A tryptophan on a loop, flanked by two glutamates, was the most distinctive residue of this site on the biotin carboxyl carrier protein from Bacillaceae. The binder was an antibody Fv. All structures and outcomes here came from a model's prediction of the interface, and none from a bench measurement.

Target: MLKPIHAIECAQNGTIEQVYIQKNSYVYEWERLFLVKTEDGKLIDVSIGASGHITEINVTAGDPINGKLPLALLQDDFVITGSD

Starting design: VH: QVQLTESGPGLVAPSQSLSITCTVSGFSLTRANIHWVRQPPGKGLEWLVVILSDGNTAYNSALKSRLSISKDNSKSQVFLKMNSLQTDDTAMYYCARLGKYHYWGQGTTLTVSS VL: DIELTQSPATLSVTPGDSVSLSCRASQSIGDWLHWYQQKSHESPRLLIKYASIRLSGIPSRFSGSGSGTDFTLSINSVETEDFGMYFCQQAATKPLTFGGGTKLEIK

Folding the sequences together gives this model.
């Protein structure tokens, strides 16, 4: 069965403060992917509960964001077999 | 082959501290996150904390003031400490890998009793 | 924190019955919902990932459905080895949270 492609999103409005990943980066679940400065000045980490490879990055540091479009796409690499 | 094994004190008095160790084999702690999850007898599962491959951590906010986690990558060990134990901390404590792979240890029982 | 509410707390059934177990999330989690089985004195066993993806080796009588806030685990024709606890778990946000569980028991 094909493994999911996940959209990495931030629901809050703000500005990309830092990008920790690049296209083809391998990431582990809950790893820090982006730092966002929200409109009220708070810094929040963006992470996702899956591991795999980043296939697309749609933002760069300094970009405004508004929660409408994915920041990046992740190809999930979870192992389907229940025995290991 | 992959294995996670918890070891701890078994019985601890109230107000004391818990220290339990997760020893892993078959994979490197630099390439995996390790979660701790507990289960009181006859009850559900409660997530406690994760230590990431890079050493960063995230805690269950309800327990954060009493928990700490660390690891020694070279010894393949993850250490969980919980302070100020109460009788309702009695539970089975599991370490687990919950990402690309899903592996659970067998668990170690902690009883908090005078 | 995302709260997961499982219902019913207990299902008493006869082998051969078909059952559905409910898990409701306090806010939308997309399809970031996983299902576990836990038998007495055992560690949890992952059955289904991302609401509907059954792991290899899990019998086809198990299936998952739902998205957003409402999720269902279905067991078509319960077998005697299926009795035990079932938990849902969300992986959409930290902290990870589990439902309170549904006990599937023999009538």

Binder residues carry H: for the heavy chain or L: for the light chain, and target residues have no prefix. Numbering runs sequentially along each chain. Each variant was built on and compared with the baseline, the best design up to that point.

The takeaway for H:L52→F + L:L96→M was that predicted binding improved. Both positions lay against W30. The phenylalanine in CDR-H2 kept that contact and reached E31 too, while the methionine in CDR-L3 stayed on the indole. H:N33 picked up Y28 and H:Y101 picked up S83 and D84, although H:K100 lost its salt bridge to D77. Fuller nonpolar cover of W30 may have helped, but neither edit was tested alone. This became the baseline.

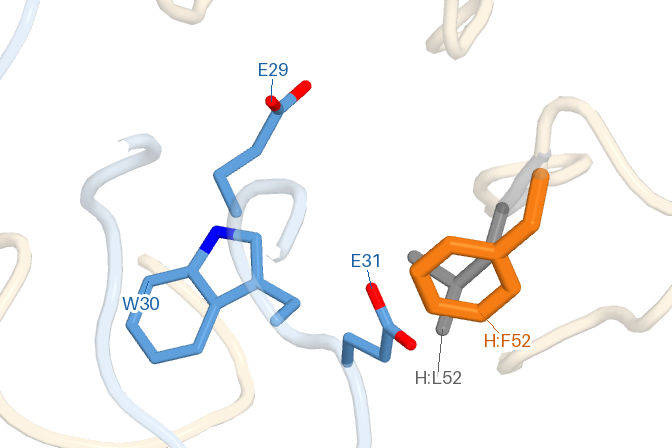
H:L52→F beside E29, W30 and E31, with the old side chain in gray, the new one in orange and target residues in blue. Only one of the repeated predictions is pictured each time, with dashes for its possible hydrogen bonds; the discussion ignores those that don't recur across predictions.

With H:K100→G + L:K94→R, the modelled complex seemed far more loosely bound. The lysine in CDR-H3 had rested against D77 and V79 and hydrogen-bonded through its backbone to S51 and V79. Glycine only grazed S51 and F78, and neighboring loop residues lost their hold on G82 and S83. The arginine in CDR-L3 kept its W30 contacts and added a salt bridge to D45, so the heavy-chain loss was the likelier cause. The baseline stayed.

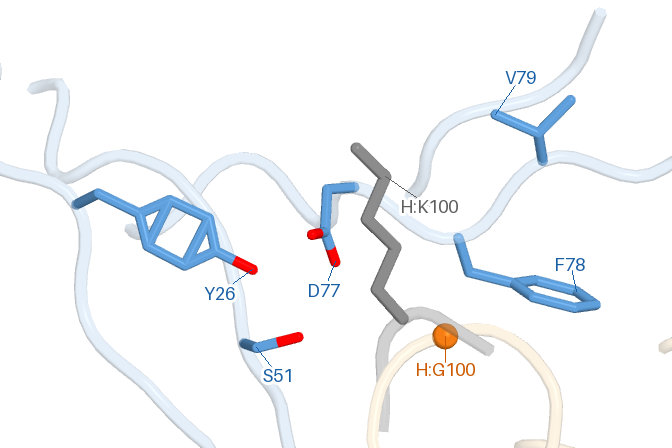
H:K100→G with target residues Y26, S51, D77, F78 and V79.

Given H:Y101→R + L:A91→V, the model expected greatly diminished binding. The CDR-H3 tyrosine had lain along V79, S83 and D84, and arginine let go of S83. In CDR-L3, valine touched W30 but lacked the alanine's backbone hydrogen bond to G49. The H:N33 bond to E29 also went. A flat ring and a small side chain may have fitted these spots better than their replacements. Both edits were dropped.

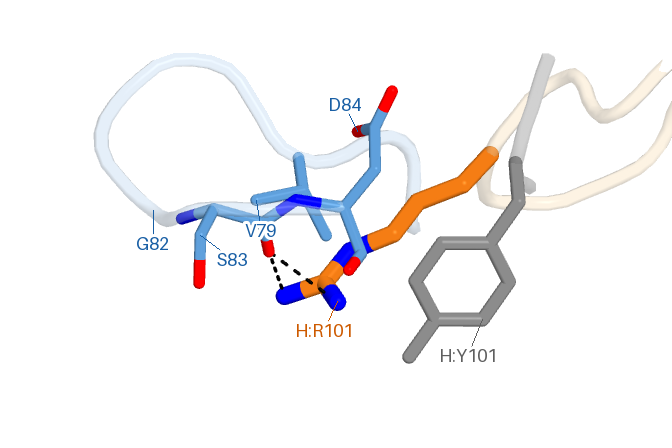
H:Y101→R with target residues V79, G82, S83 and D84.

Carrying H:K100→Q + L:S56→F, the binder was predicted to attach less firmly. Glutamine preserved the lysine's contacts and added a hydrogen bond to D77, but gave up a positive charge beside that acid. In CDR-L2, phenylalanine kept the backbone bond to I80 while losing the serine's snug contact with it. H:Y101 came away from S83 and D84. Either the lost charge or the added bulk could have been responsible, and neither edit was kept.

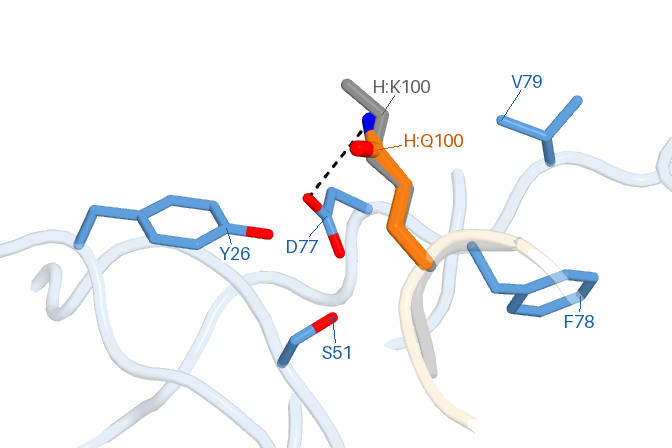
H:K100→Q with target residues Y26, S51, D77, F78 and V79.

For H:F52→M + L:Y50→D, the upshot was that computed binding deteriorated. Methionine still met W30 and E31. The CDR-L2 tyrosine, however, had nestled among P4, H6, D76 and F78, hydrogen-bonding to H6 and D76. Aspartate lost all of this and set a negative charge near D76. A new salt bridge from framework residue L:K49 to D76 apparently could not make up for it. The baseline was unchanged.

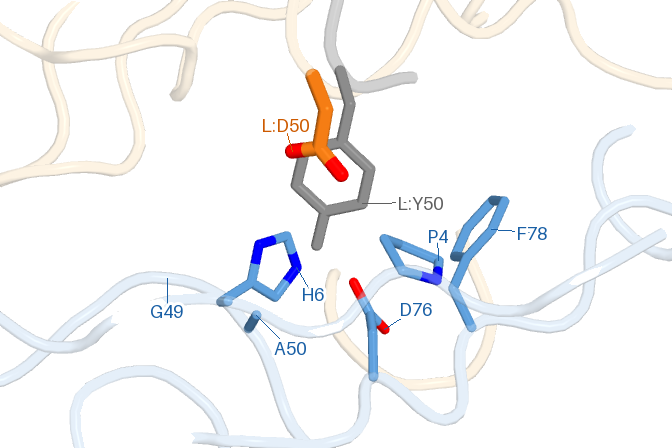
L:Y50→D with target residues P4, H6, G49, A50, D76 and F78.

With H:L98→T + L:I53→F, the predicted complex looked more loosely bound. The CDR-H3 leucine had only brushed E29. Threonine hydrogen-bonded to it, but H:N33 and H:H35 lost their own bonds to that glutamate, so the new donor may have disrupted an existing network. In CDR-L2, phenylalanine kept F78 and traded P4 for M1. The pair was set aside.

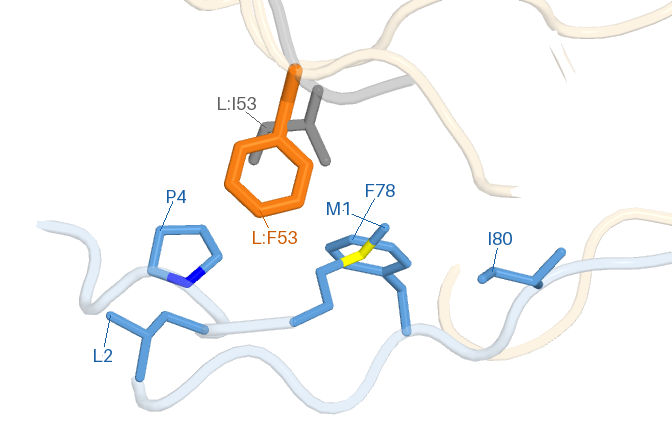
L:I53→F with target residues M1, L2, P4, F78 and I80.

Given H:K100→G + H:Y101→N, the model anticipated much weaker binding. Glycine retained only the backbone bond to S51, and asparagine skimmed F78 and V79 where tyrosine had made solid contact. H:H102 and H:Y103 also lost their links to G82, S83 and D84. Shrinking these adjacent side chains seemed to peel CDR-H3 away from the target's C-terminal stretch. Neither edit went forward.

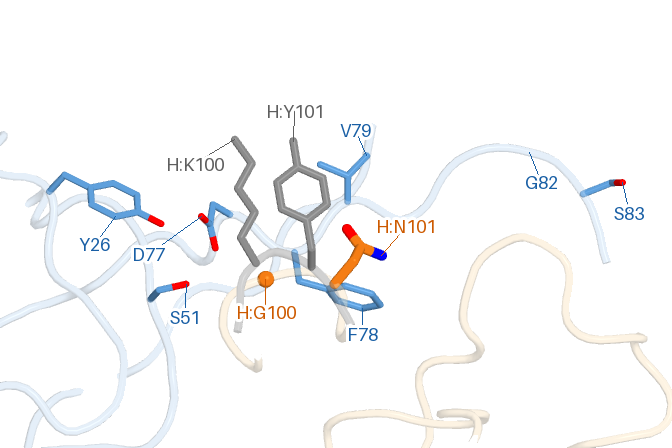
H:K100→G + H:Y101→N with target residues Y26, S51, D77, F78, V79, G82 and S83.

Carrying H:Y101→K + L:I53→S, the binder was expected to hold on far less firmly. Lysine touched only D84, leaving V79 and S83, and the adjacent H:K100 lost its backbone bond to V79. Serine kept F78 but no longer reached P4. Both edits put polar groups where a ring or branched hydrocarbon had covered nonpolar target surface, which probably explained the drop. The baseline stood.

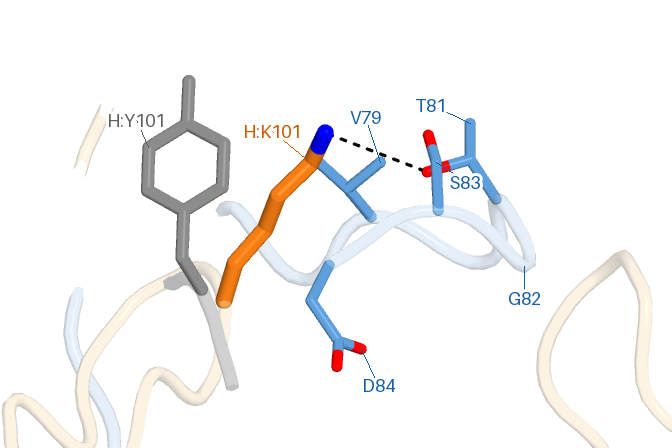
H:Y101→K with target residues V79, T81, G82, S83 and D84.

The takeaway for H:F52→K + L:S56→N was a sharp deterioration in predicted binding. Lysine made only glancing contact with W30 and E31, which phenylalanine had covered. Asparagine held on to I80 but lost T81. The whole pose shifted, and H:N33 lost a hydrogen bond to E29. Even beside a glutamate, a charged side chain appeared to be a poor substitute for nonpolar cover, though the shift made blame hard to assign. The variant was discarded.

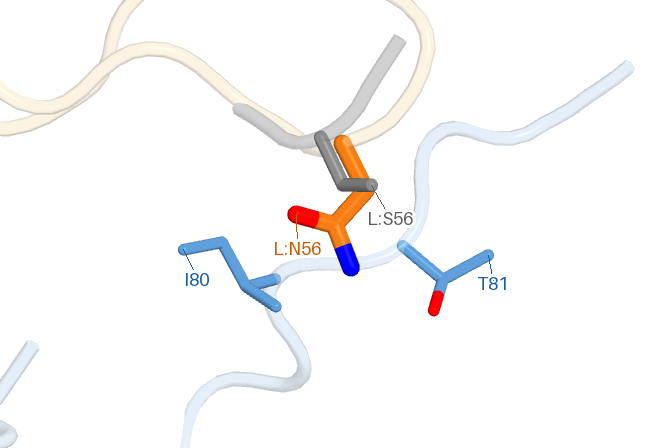
L:S56→N with target residues I80 and T81.

With H:S53→T + L:K94→M, the modelled complex seemed more tightly bound. Threonine in CDR-H2 sat against Y28 as serine had, with an extra methyl group. Methionine stayed on W30 but gave up the lysine's hydrogen bond to its backbone. CDR-H3 also lost contacts with G82, S83 and D84, so the contacts alone did not explain the gain. More nonpolar surface beside Y28 and W30 was one plausible reason. This became the baseline.

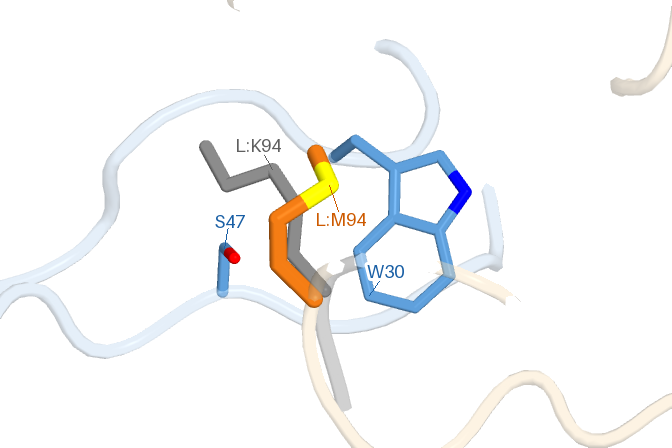
L:K94→M with target residues W30 and S47.

Given H:G99→S + L:I53→P, the model expected diminished binding. The CDR-H3 glycine had made little contact, whereas serine pressed against E29 and hydrogen-bonded to S51. Proline, in contrast, had no lasting contact with the target where isoleucine had covered P4 and F78. That loss may have outweighed the new polar bonds, though serine could also have strained its loop. Both edits were left behind.

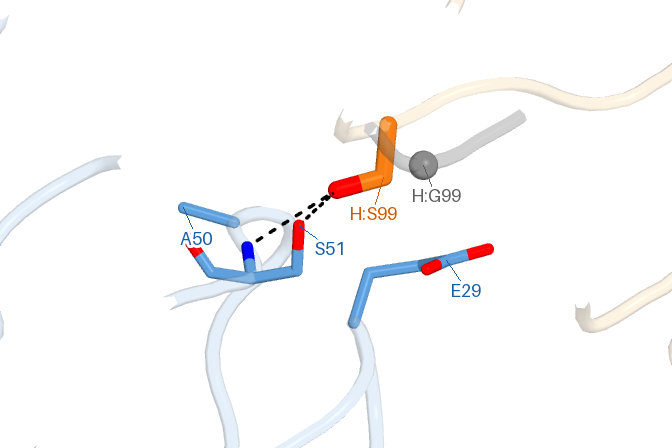
H:G99→S with target residues E29, A50 and S51.

Carrying L:W32→K + L:R54→V, the binder was predicted to attach more firmly. The CDR-L1 tryptophan had leaned on H6, I48 and A50. Lysine gave up A50, kept the others and added a hydrogen bond to H6, a role suited to a long stem with a polar tip. Position L:54 in CDR-L2 stayed at the fringe of I80, but nearby L:S56 gained a backbone bond to that residue, and H:Y103 regained S83. Either edit could have contributed, and both entered the baseline.

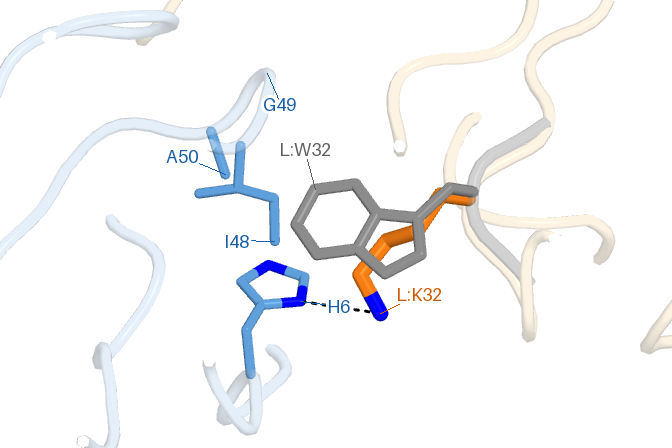
L:W32→K with target residues H6, I48, G49 and A50.

For H:T30→Y + H:K100→R, computed binding held about steady. Position H:30 in CDR-H1 hardly reached Y28 with either side chain. Arginine reproduced the lysine's contacts and added a salt bridge and a hydrogen bond to D77. It looked like a workable alternative, but the added bonds brought the pair no clear benefit, and the baseline remained.

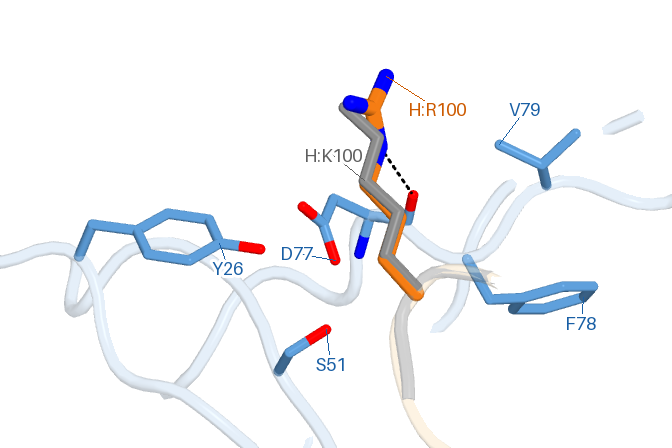
H:K100→R with target residues Y26, S51, D77, F78 and V79.

With H:H35→M + L:M96→Y, the complex seemed far more loosely bound in the prediction, and the model could not place the binder reliably. The CDR-H1 histidine had hydrogen-bonded to E29, and the light-chain methionine had lain against W30. Removing a polar partner of E29 or crowding W30 could each have done harm, but without a trustworthy structure both ideas were guesses. The variant was dropped.

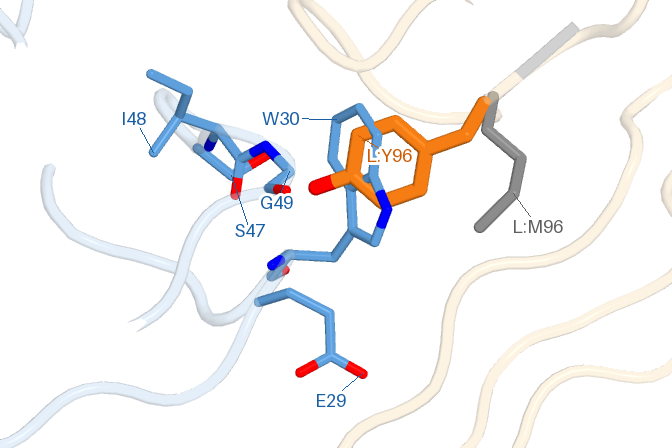
L:M96→Y, laid onto the baseline's pose, with target residues E29, W30, S47, I48 and G49.

Given H:T53→P + L:Y50→W, the model expected essentially unaltered binding. Proline kept the contact with Y28. Tryptophan still met P4, H6 and F78, hydrogen-bonded to D76 and reached A50. It lost the tyrosine's bond to H6, however, and L:K32 came off H6 too. The larger ring seemed to give up about as much as it gained, and the baseline stayed.

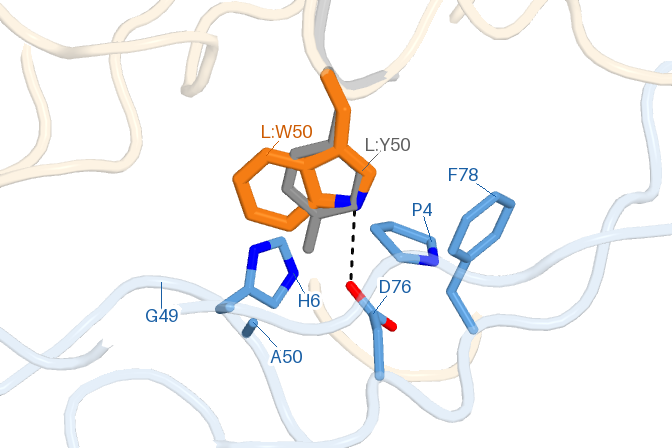
L:Y50→W with target residues P4, H6, G49, A50, D76 and F78.

Carrying H:N33→E + L:S56→G, the binder was expected to attach less firmly. The CDR-H1 asparagine had hydrogen-bonded to both the backbone and side chain of E29. Glutamate kept only Y28 and placed like charge near E29, which also lost its bond from H:H35. Glycine preserved the backbone bond to I80 but shed the serine's other contacts with I80 and T81. Repulsion at E29 was a likely contributor, and neither edit was retained.

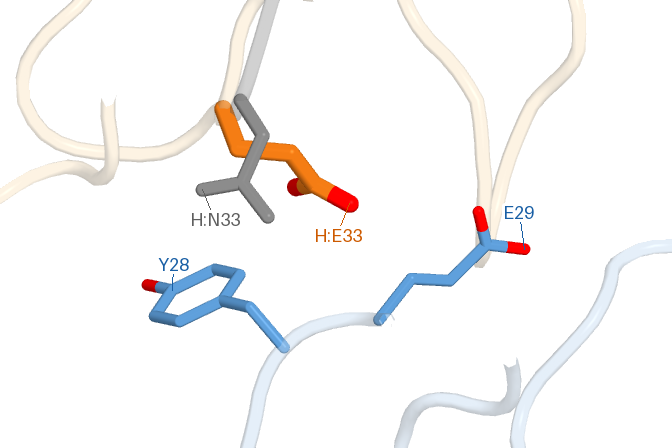
H:N33→E with target residues Y28 and E29.

The takeaway for H:Y103→L + L:Y50→F was that predicted binding changed little. Leucine in CDR-H3 touched T81 instead of S83. Phenylalanine, lacking the hydroxyl, lost the bonds to H6 and D76 and settled against H6, I48 and A50, while L:K32 switched from H6 to the backbone of A7. An aromatic ring seemed able to find compensating contacts here. The baseline was kept.

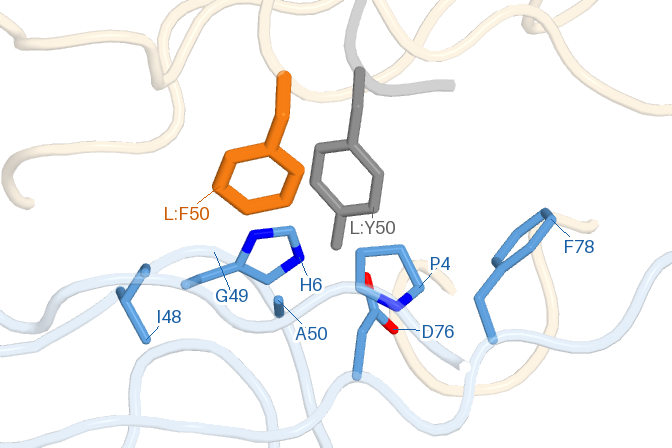
L:Y50→F with target residues P4, H6, I48, G49, A50, D76 and F78.

The best design overall carried H:L52→F + H:S53→T + L:W32→K + L:R54→V + L:K94→M + L:L96→M. It was predicted to bind far better than the starting design, and its interface was modelled with confidence.

Final design: VH: QVQLTESGPGLVAPSQSLSITCTVSGFSLTRANIHWVRQPPGKGLEWLVVIFTDGNTAYNSALKSRLSISKDNSKSQVFLKMNSLQTDDTAMYYCARLGKYHYWGQGTTLTVSS VL: DIELTQSPATLSVTPGDSVSLSCRASQSIGDKLHWYQQKSHESPRLLIKYASIVLSGIPSRFSGSGSGTDFTLSINSVETEDFGMYFCQQAATMPMTFGGGTKLEIK

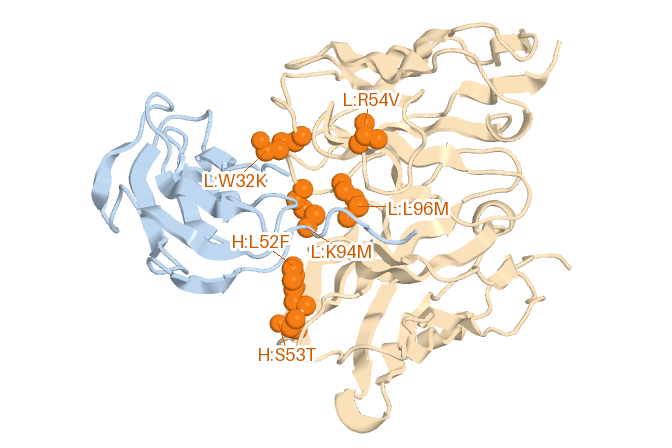
The final complex, with the target in pale blue, the binder in pale orange and side chains that differ from the start as orange spheres.

Because edits came in pairs, the preferences at single positions remained inferences. Around Y28 and W30, the predictions favored nonpolar cover: phenylalanine at H:52, methionines at L:94 and L:96, and a compact residue such as threonine at H:53. Between those aromatics, E29 was best served by the hydrogen-bond donors H:N33 and H:H35.

Along D77 to D84, the predictions favored a long, positive side chain at H:100 and tyrosine at H:101, with H:100 and L:S56 bonding backbone to backbone with V79 and I80. The patch formed by P4, H6, D76 and F78 suited an aromatic ring at L:50 and isoleucine at L:53, with lysine at L:32 reaching H6 and I48.

The predictions argued against acids facing E29 or D76, lysine at H:52, glycine at H:100, and charged or small polar replacements for H:Y101. They also gave little reason to add a hydrogen bond or salt bridge at the cost of established contacts.